Side-chain replacements in a nanobody designed against a Kitasatospora NPCBM/NEW2 domain-containing protein

The starting design is a 115-residue nanobody (VHH): QVQLQESGGGLVQAGGSLRLSCAVSGITVSIANMYWYRQAPGKQRELVAIIRTSGKTFYADSAKGRFTISRDNTKNTVYLQMDNLKPEDTAVYYCNAERSLSEYWGQGTQVTVSS

Its target is an NPCBM/NEW2 domain-containing protein from Kitasatospora, or possibly one domain of it: MDDLQPVDNHRGKYDRGPQSVNGTLYPTVLSSTCATSTWQLDRQYTRLTVSYGLADSSSSGKTVQMYIELDGTRKLERDVAVGSTTPVDLDVRGVFRITLASNYCYAFGLNNVGAWIDPVVIKAP

Predicted starting complex, target first:
């Protein structure tokens, strides 16, 4: 995923780089307070692996809506709080487009940063 | 096609209450993030309240403790209960639905709070 550029961004876009999540510094993270971005897979991949959480700079007591969609079908959706990481492994065979969202797009809710940690798509043989 | 229709606005005295309704067709309210915004004359539109797909709610500081967002999935309708209204709550109130990369707006309903 870090070699791919999104084909569509809604509201904001992801920053790529290191982030501290649940006390661990990860070198390869897509992070944003507010982004819904879509990548083109063109049915060339078999698996998506990624972990998710909030950056440690995020406020306690608030949640970020994070979700994954495959060709418009929502496969995962969570209200995510600071203090955890959760691994995800999804079958993406036959998928044209994947959407990752980190949704805390509120003027009154600053510094809540969703993090997609080490997002990797595995190329089909 | 998705349509959002607000109703329930009007003129009310300070300290009074109103309940706004947003009737939705074309999508199920439970699969969308639903928002109430407001815009007073000469001001930027501001977010007032959110109900996420999960049912989790969030409020602007100006609305906390006075306004309550809710939804009725059987009527496909979102509500904004507004209590202890103040003149500064005077605005056009808009319902907004967001699903993935799509966003839909209602036409707005006027709320006027007199002193």
């Amino acid at each position: 995923m870090d070699d791919l550029q999104p084909v569509d961004n809604h509201r904001g876009k992801y920053d790529r780089g290191p982030q501290s999540v649940n006390g661990t510094l990860y070198p390869t993270v897509l992070s944003s307070t507010c982004a819904t971005s879509t990548w083109q897979l063109d049915r060339q991949y078999t698996r998506l692996t990624v972990s998710y959480g909030l950056a440690d700079s995020s406020s306690s007591g608030k949640t970020v809506q994070m979700y994954i969609e495959l060709d418009g079908t929502r496969k995962l959706e969570r209200d995510v709080a600071v203090g955890s990481t959760t691994p995800v492994d999804l079958d993406v065979r036959g998928v044209f487009r994947i959407t990752l969202a980190s949704n805390y797009c509120y003027a009154f809710g600053l510094n809540n940063v969703g993090a997609w940690i080490d997002p990797v798509v595995i190329k089909a043989p | 096609q998705v349509q959002l229709q607000e109703s329930g606005g009007g003129l009310v005295q300070a300290g009074g209450s109103l309940r706004l309704s947003c009737a939705v067709s074309g999508i199920t309210v439970s699969i969308a993030n639903m928002y109430w915004y407001r815009q007073a004359p000469g001001k930027q539109r501001e977010l007032v309240a959110i109900i996420r797909t999960s049912g989790k709610t969030f409020y602007a500081d100006s609305a906390k403790g006075r306004f309550t967002i809710s939804r009725d999935n059987t009527k496909n309708t979102v509500y904004l209960q507004m209590d202890n209204l103040k003149p500064e709550d005077t605005a056009v109130y808009y319902c907004n639905a967001e699903r993935s990369l799509s966003e839909y707006w209602g036409q707005g309903t006027q709320v006027t709070v007199s002193s």

All structures and binding effects described here are predicted by computation, and none is measured in the laboratory. Numbering is sequential along each chain and follows no antibody scheme.

The binder's CDR1 and CDR2 form polar contacts with target Thr63, Gln65, Glu77 and Asp79 and, together with the framework, cover the target loop residues Tyr106 and Phe108. CDR3 reaches target His10, Arg11, Glu69, Arg74 and Asn103. Each mutant is made from and compared with the reference, the best design so far, and its replacements carry forward only if it becomes the new reference.

1. E98Y replaces CDR3 Glu98, which forms a salt bridge with target Arg11 and a hydrogen bond with target Asn103. Applied to the reference, it is predicted to disfavor binding strongly. The mutant cannot be placed reliably on the target, plausibly because a bulky, neutral ring cannot supply the charge that pairs with Arg11.

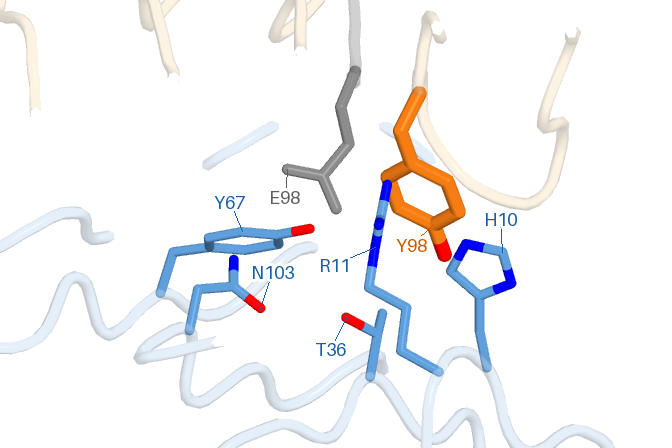
E98Y, with the old side chain in gray, the new one in orange and target residues, including Arg11 and Asn103, in blue. Each close-up shows one of several predicted models, with close polar atoms joined by dashes; the description keeps to bonds found in a majority of the models.

2. N33L/Y59K/R99H alters all three CDRs. Binder Asn33 hydrogen-bonds to target Gln65, Tyr59 grazes target Phe108, and Arg99 lies against the like-charged target Arg74. Once these replacements are made, the binder is expected to bind far more loosely. No dependable binding mode emerges. Leucine cannot keep the bond to Gln65, but its effect is not separated from the others.

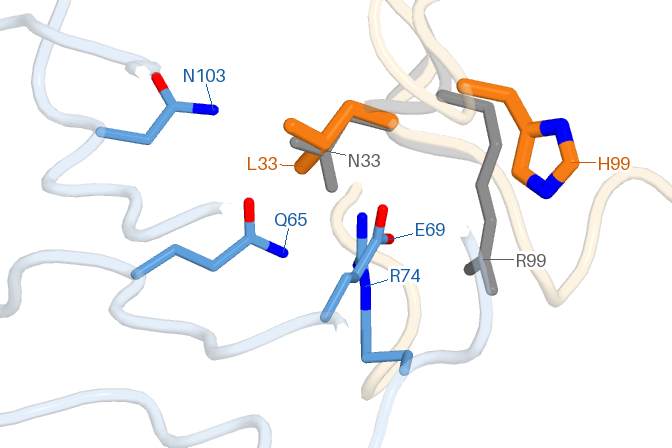
N33L and R99H, laid onto the reference pose, with target Gln65, Glu69 and Arg74.

3. R99I changes only CDR3 Arg99, the neighbor of target Arg74. Carrying it, the binder is predicted to be much weaker than the reference. Its position on the target becomes uncertain. Removing a like charge might seem helpful, but arginines can stack, and that packing or an influence on loop shape may outweigh the repulsion.

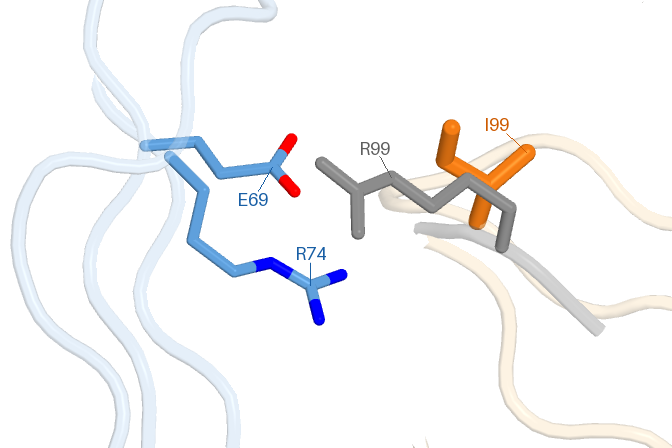
R99I with target Glu69 and Arg74.

4. S100D replaces CDR3 Ser100, which hydrogen-bonds to target Glu69 and Arg74. With S100D, the modelled hold on the target loosens greatly. No reliable complex is obtained. A small hydroxyl can serve an acidic and a basic partner together, whereas aspartate probably repels Glu69.

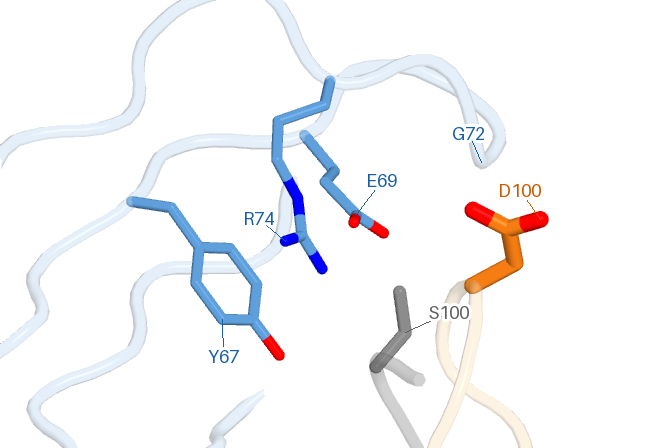
S100D with target Tyr67, Glu69 and Arg74.

5. Y35M/F58Y replaces CDR1 Tyr35, which rests on target Tyr106, and CDR2 Phe58, which rests on target Phe108. The computed interface after these replacements is less stable. Met35 keeps the Tyr106 contact, and Tyr58 keeps Phe108 while adding packing with target Lys62 and hydrogen bonds to target Thr63. Binder Glu98, however, loses its bond to target Asn103. These contacts do not clearly explain the decline.

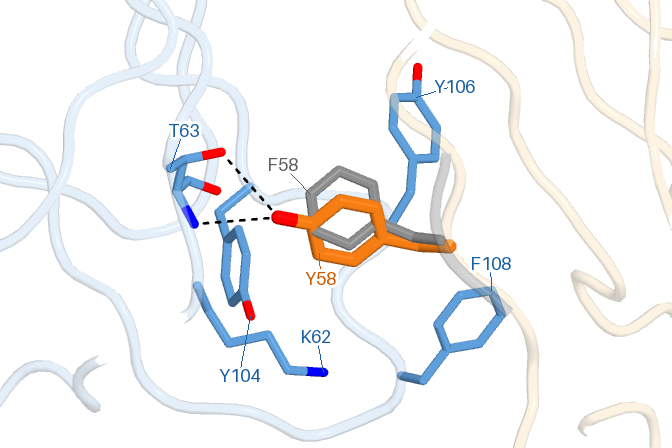
F58Y with target Lys62, Thr63 and Phe108.

6. K56F/L101R replaces CDR2 Lys56, which contacts target Thr63, and CDR3 Leu101, which contacts target His10 and Thr36. Modelling indicates that the pair strengthens the interface, and this mutant becomes the reference. Phe56 lies against target Thr63 and Asp79, while Arg101 retains His10 and forms a salt bridge with target Asp8. The new charge pair is a plausible contributor, although neither replacement is tested alone.

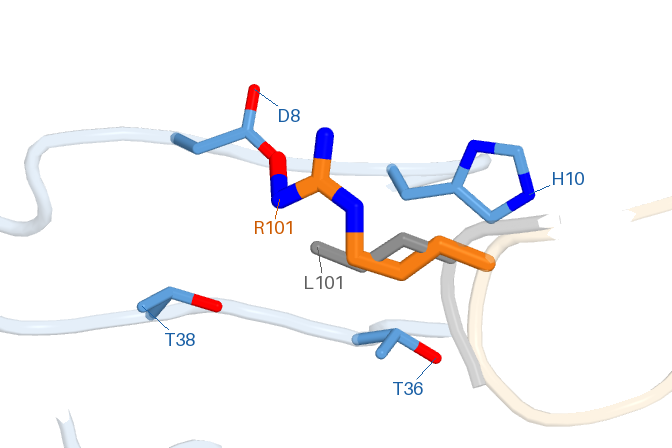
L101R with target Asp8, His10 and Thr36.

7. F58Y on its own adds a hydroxyl to binder Phe58, which now leans on target Lys62. Applied to the reference, it is predicted to be roughly binding-neutral, and it is not kept. Tyr58 contacts target Lys62 and Phe108 and hydrogen-bonds to target Thr63. The bond may only repay the cost of removing water from the hydroxyl.

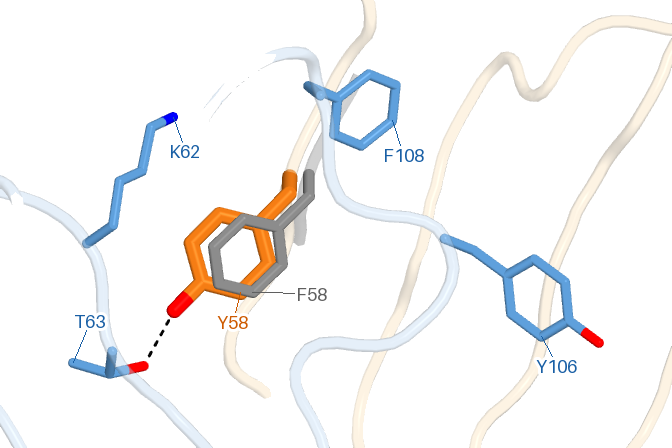
F58Y with target Lys62, Thr63, Tyr106 and Phe108.

8. Y35M/F56L/F58Y replaces binder Tyr35, now only brushing target Arg11, Asn103 and Tyr106; Phe56, against target Thr63 and Asp79; and Phe58, against target Lys62. Once these changes are made, the binder is expected to bind more tightly, and this mutant becomes the reference. Met35 meets Tyr106, Leu56 meets Asp79, and Tyr58 contacts target Lys62 and Phe108 while bonding to the side chain and backbone of Thr63. Binder Glu98 and Glu103 gain contacts with Tyr106, although hydrogen bonds from binder Arg52 to Tyr106 and from Glu98 to Asn103 disappear. Since Y35M/F58Y is unfavorable in mutant 5, its value seems to depend on context, perhaps on a smaller neighbor at position 56.

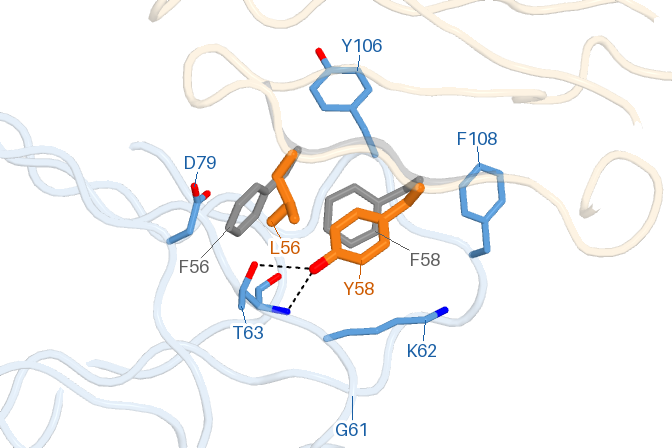
F58Y and F56L with target Lys62, Thr63, Asp79 and Phe108.

9. L56F/S100G replaces binder Leu56, which touches target Asp79, and Ser100, which bonds to target Glu69 and Arg74. Carrying both, the binder is predicted to be far weaker than the reference. Phe56 contacts target Thr63 and Asp79, but Gly100 loses the serine's hydrogen bonds, and binder Tyr58, Arg99 and Glu103 also lose contacts. Because an earlier reference accommodates Phe56, the likelier cause is glycine, which may also make CDR3 more flexible.

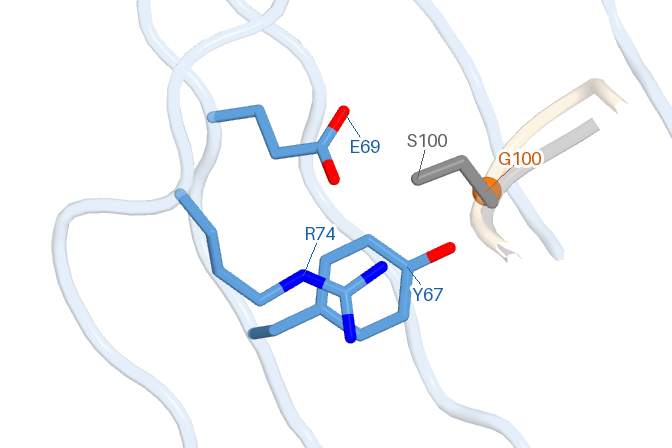
S100G with target Tyr67, Glu69 and Arg74.

10. N33Y replaces CDR1 Asn33, the hydrogen-bond partner of target Gln65. With N33Y, the computed hold on the target loosens sharply. The mutant has no well-defined placement, suggesting that a large ring does not fit where the short amide sits.

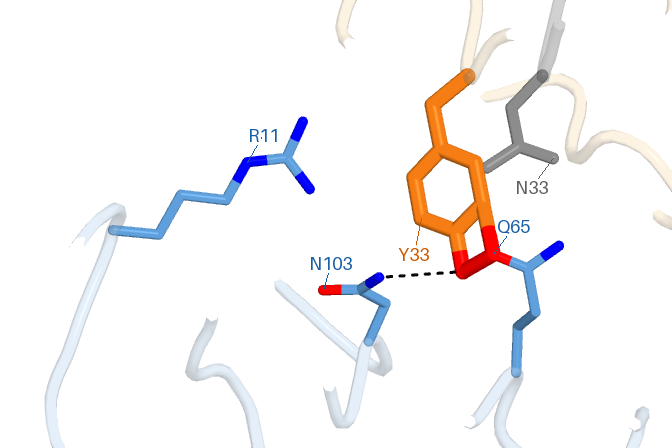
N33Y with target Arg11, Gln65 and Asn103.

11. I50R/R101K replaces CDR2 Ile50, which lies on target Tyr106, and CDR3 Arg101, which pairs with target Asp8 and contacts target His10. The predicted interface after these replacements is far less stable. Its geometry is too uncertain to assign contacts. Lysine preserves the charge at 101, so burying a long, charged arginine at 50 is the more likely, though unproven, cause.

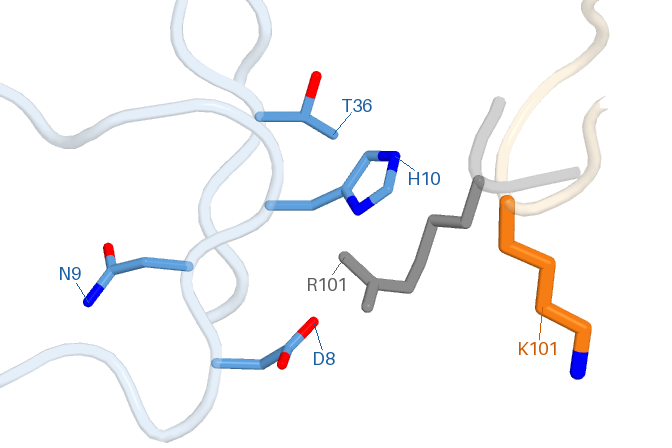
R101K, laid onto the reference pose, with target Asp8 and His10.

12. N96I replaces Asn96, at the base of CDR3, which makes only glancing contact with target Tyr106. Modelling indicates that it strengthens the interface, and this mutant becomes the reference. Ile96 has no persistent contact with the target. Binder Glu98 regains its bond to target Asn103, while binder Ile50 eases away from Tyr106. The benefit may be indirect, perhaps because β-branched isoleucine steadies the strand leading into CDR3.

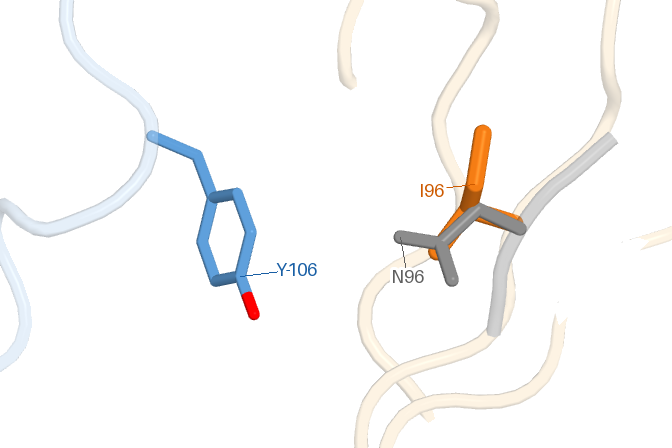
N96I with target Tyr106.

13. E98Y is now made in a reference where binder Glu98 pairs with target Arg11, bonds to target Asn103 and touches target Tyr106. Applied here, it is predicted to disfavor binding strongly. Tyr98 keeps Tyr106 and hydrogen-bonds to target His10 but loses Arg11 and Asn103. Binder Glu103 takes up a salt bridge with Arg11 and gives up its packing with Tyr106, which apparently does not compensate for losing the acid at 98.

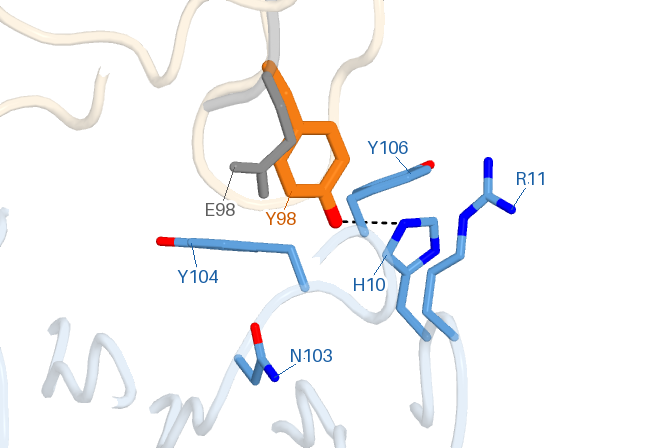
E98Y with target His10, Arg11, Asn103 and Tyr106.

14. N33D/I50L/R52K replaces binder Asn33, bonded to target Gln65; Ile50, at the edge of target Tyr106 and Phe108; and Arg52. This CDR2 arginine bonds to target Thr63, lies against Gln65 and forms a salt bridge with target Asp79. Once all three are replaced, the binder is expected to bind far more loosely. No trustworthy arrangement is found. Lysine probably cannot reproduce arginine's hydrogen-bond network, and Asp33 adds charge near an acidic part of the target, but the effects cannot be separated.

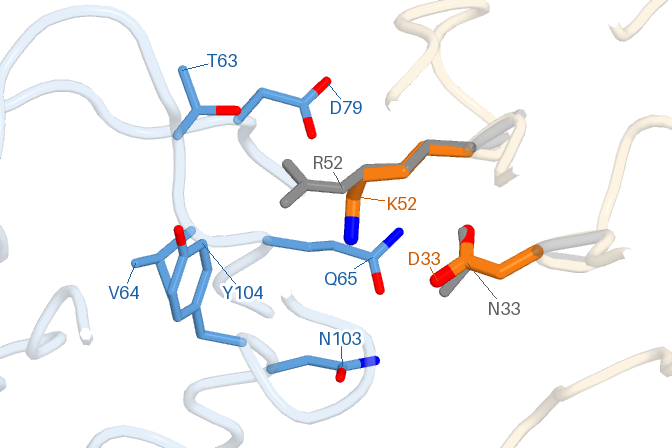
R52K and N33D, laid onto the reference pose, with target Thr63, Gln65 and Asp79.

15. N33F puts phenylalanine in place of binder Asn33, which bonds to target Gln65. Carrying it, the binder is predicted to be much weaker than the reference. As with tyrosine, the binding mode is unresolved, consistent with both crowding and a lost hydrogen bond.

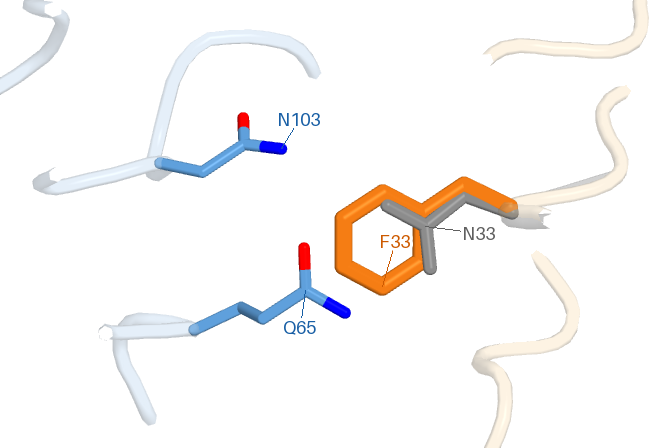
N33F, laid onto the reference pose, with target Gln65 and Asn103.

16. I50L/L56T/Y59W alters CDR2, where Ile50 skims target Tyr106 and Phe108, Leu56 covers target Thr63 and Asp79, and Tyr59 grazes Phe108. With these replacements, the modelled hold on the target loosens greatly. Leu50 and Trp59 remain marginal contacts, Thr56 trades packing for a hydrogen bond to Asp79, and binder Glu98 loses its bond to target Asn103. The lost packing may matter, but the contacts do not account for so large a decline.

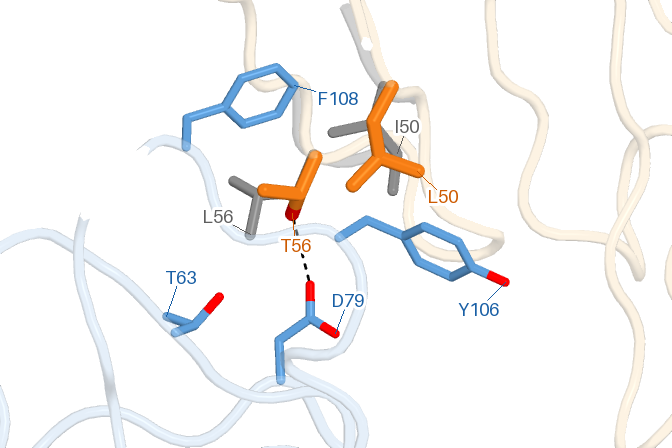
L56T and I50L with target Thr63, Asp79, Tyr106 and Phe108.

17. I50M changes only binder Ile50, in light contact with target Tyr106 and Phe108. The computed interface after I50M is less stable. Met50 packs more fully against both rings, so the contacts do not explain the result. The rigid, β-branched isoleucine may better support the binder's own strand.

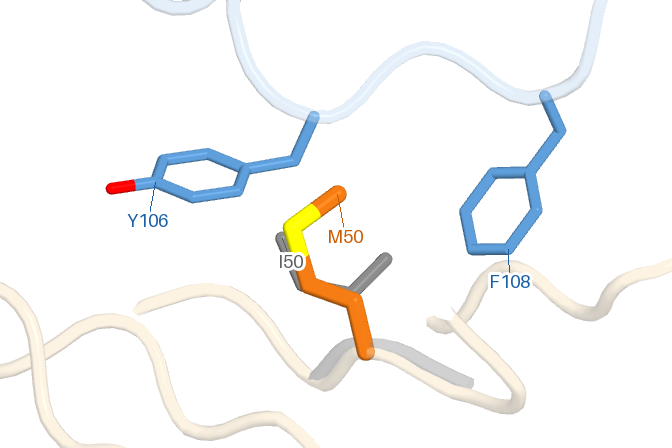
I50M with target Tyr106 and Phe108.

18. E98R/R99Q/E103I alters CDR3, where Glu98 engages target Arg11, Asn103 and Tyr106, Arg99 lies against target Arg74, and Glu103 packs with and bonds to Tyr106. Modelling indicates that the combination greatly weakens the interface. The binder cannot be positioned with confidence. Arg98 probably repels Arg11, although the other replacements may also contribute.

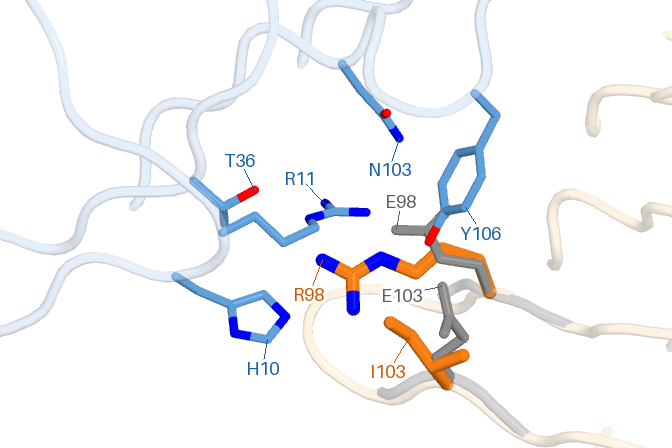
E98R and E103I, laid onto the reference pose, with target Arg11, Asn103 and Tyr106.

The best design overall is mutant 12, which carries Y35M/K56L/F58Y/N96I/L101R relative to the start. It is predicted to bind far better than the starting design, and its interface is modelled with confidence.

Its sequence is: QVQLQESGGGLVQAGGSLRLSCAVSGITVSIANMMWYRQAPGKQRELVAIIRTSGLTYYADSAKGRFTISRDNTKNTVYLQMDNLKPEDTAVYYCIAERSRSEYWGQGTQVTVSS

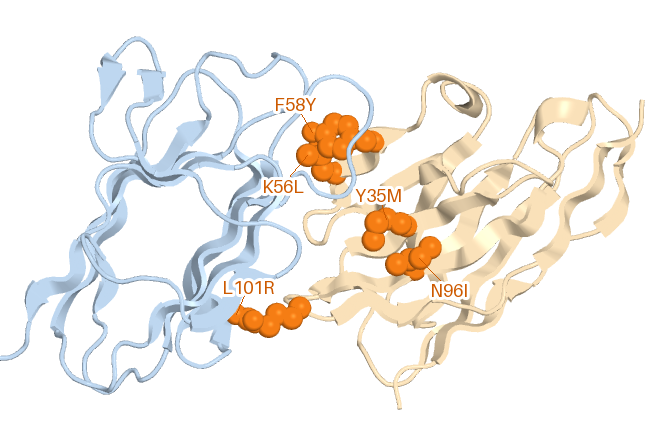
The final complex, with the target in pale blue, the binder in pale orange and side chains that differ from the start as orange spheres.

Against this target, the predictions favor a CDR3 that matches a surface of mixed charge. It has an acid at 98 for target Arg11 and Asn103, a small hydroxyl at 100 for target Glu69 and Arg74, and arginine at 99 despite the neighboring Arg74. Arginine at 101, which reaches target Asp8, belongs to a favorable pair of replacements, and isoleucine at 96 appears to help indirectly.

On the target's polar strands, the favored design keeps the short amide of binder Asn33 on Gln65, with binder Arg52, Thr53 and Ser54 bonding across target Thr63, Gln65, Glu77 and Asp79. Binder Met35, Leu47, Tyr58 and Ala60 offer nonpolar surface to target Tyr106 and Phe108, while binder Leu56 covers Thr63 and Asp79. Met35, Leu56 and Tyr58 are supported only as a set, and isoleucine remains preferred at 50.

The predictions argue against aromatic residues at binder positions 33 and 98, isoleucine at 99, aspartate and probably glycine at 100, and methionine at 50. They favor preserving the existing polar pairings, since added contacts alone do not ensure better predicted binding.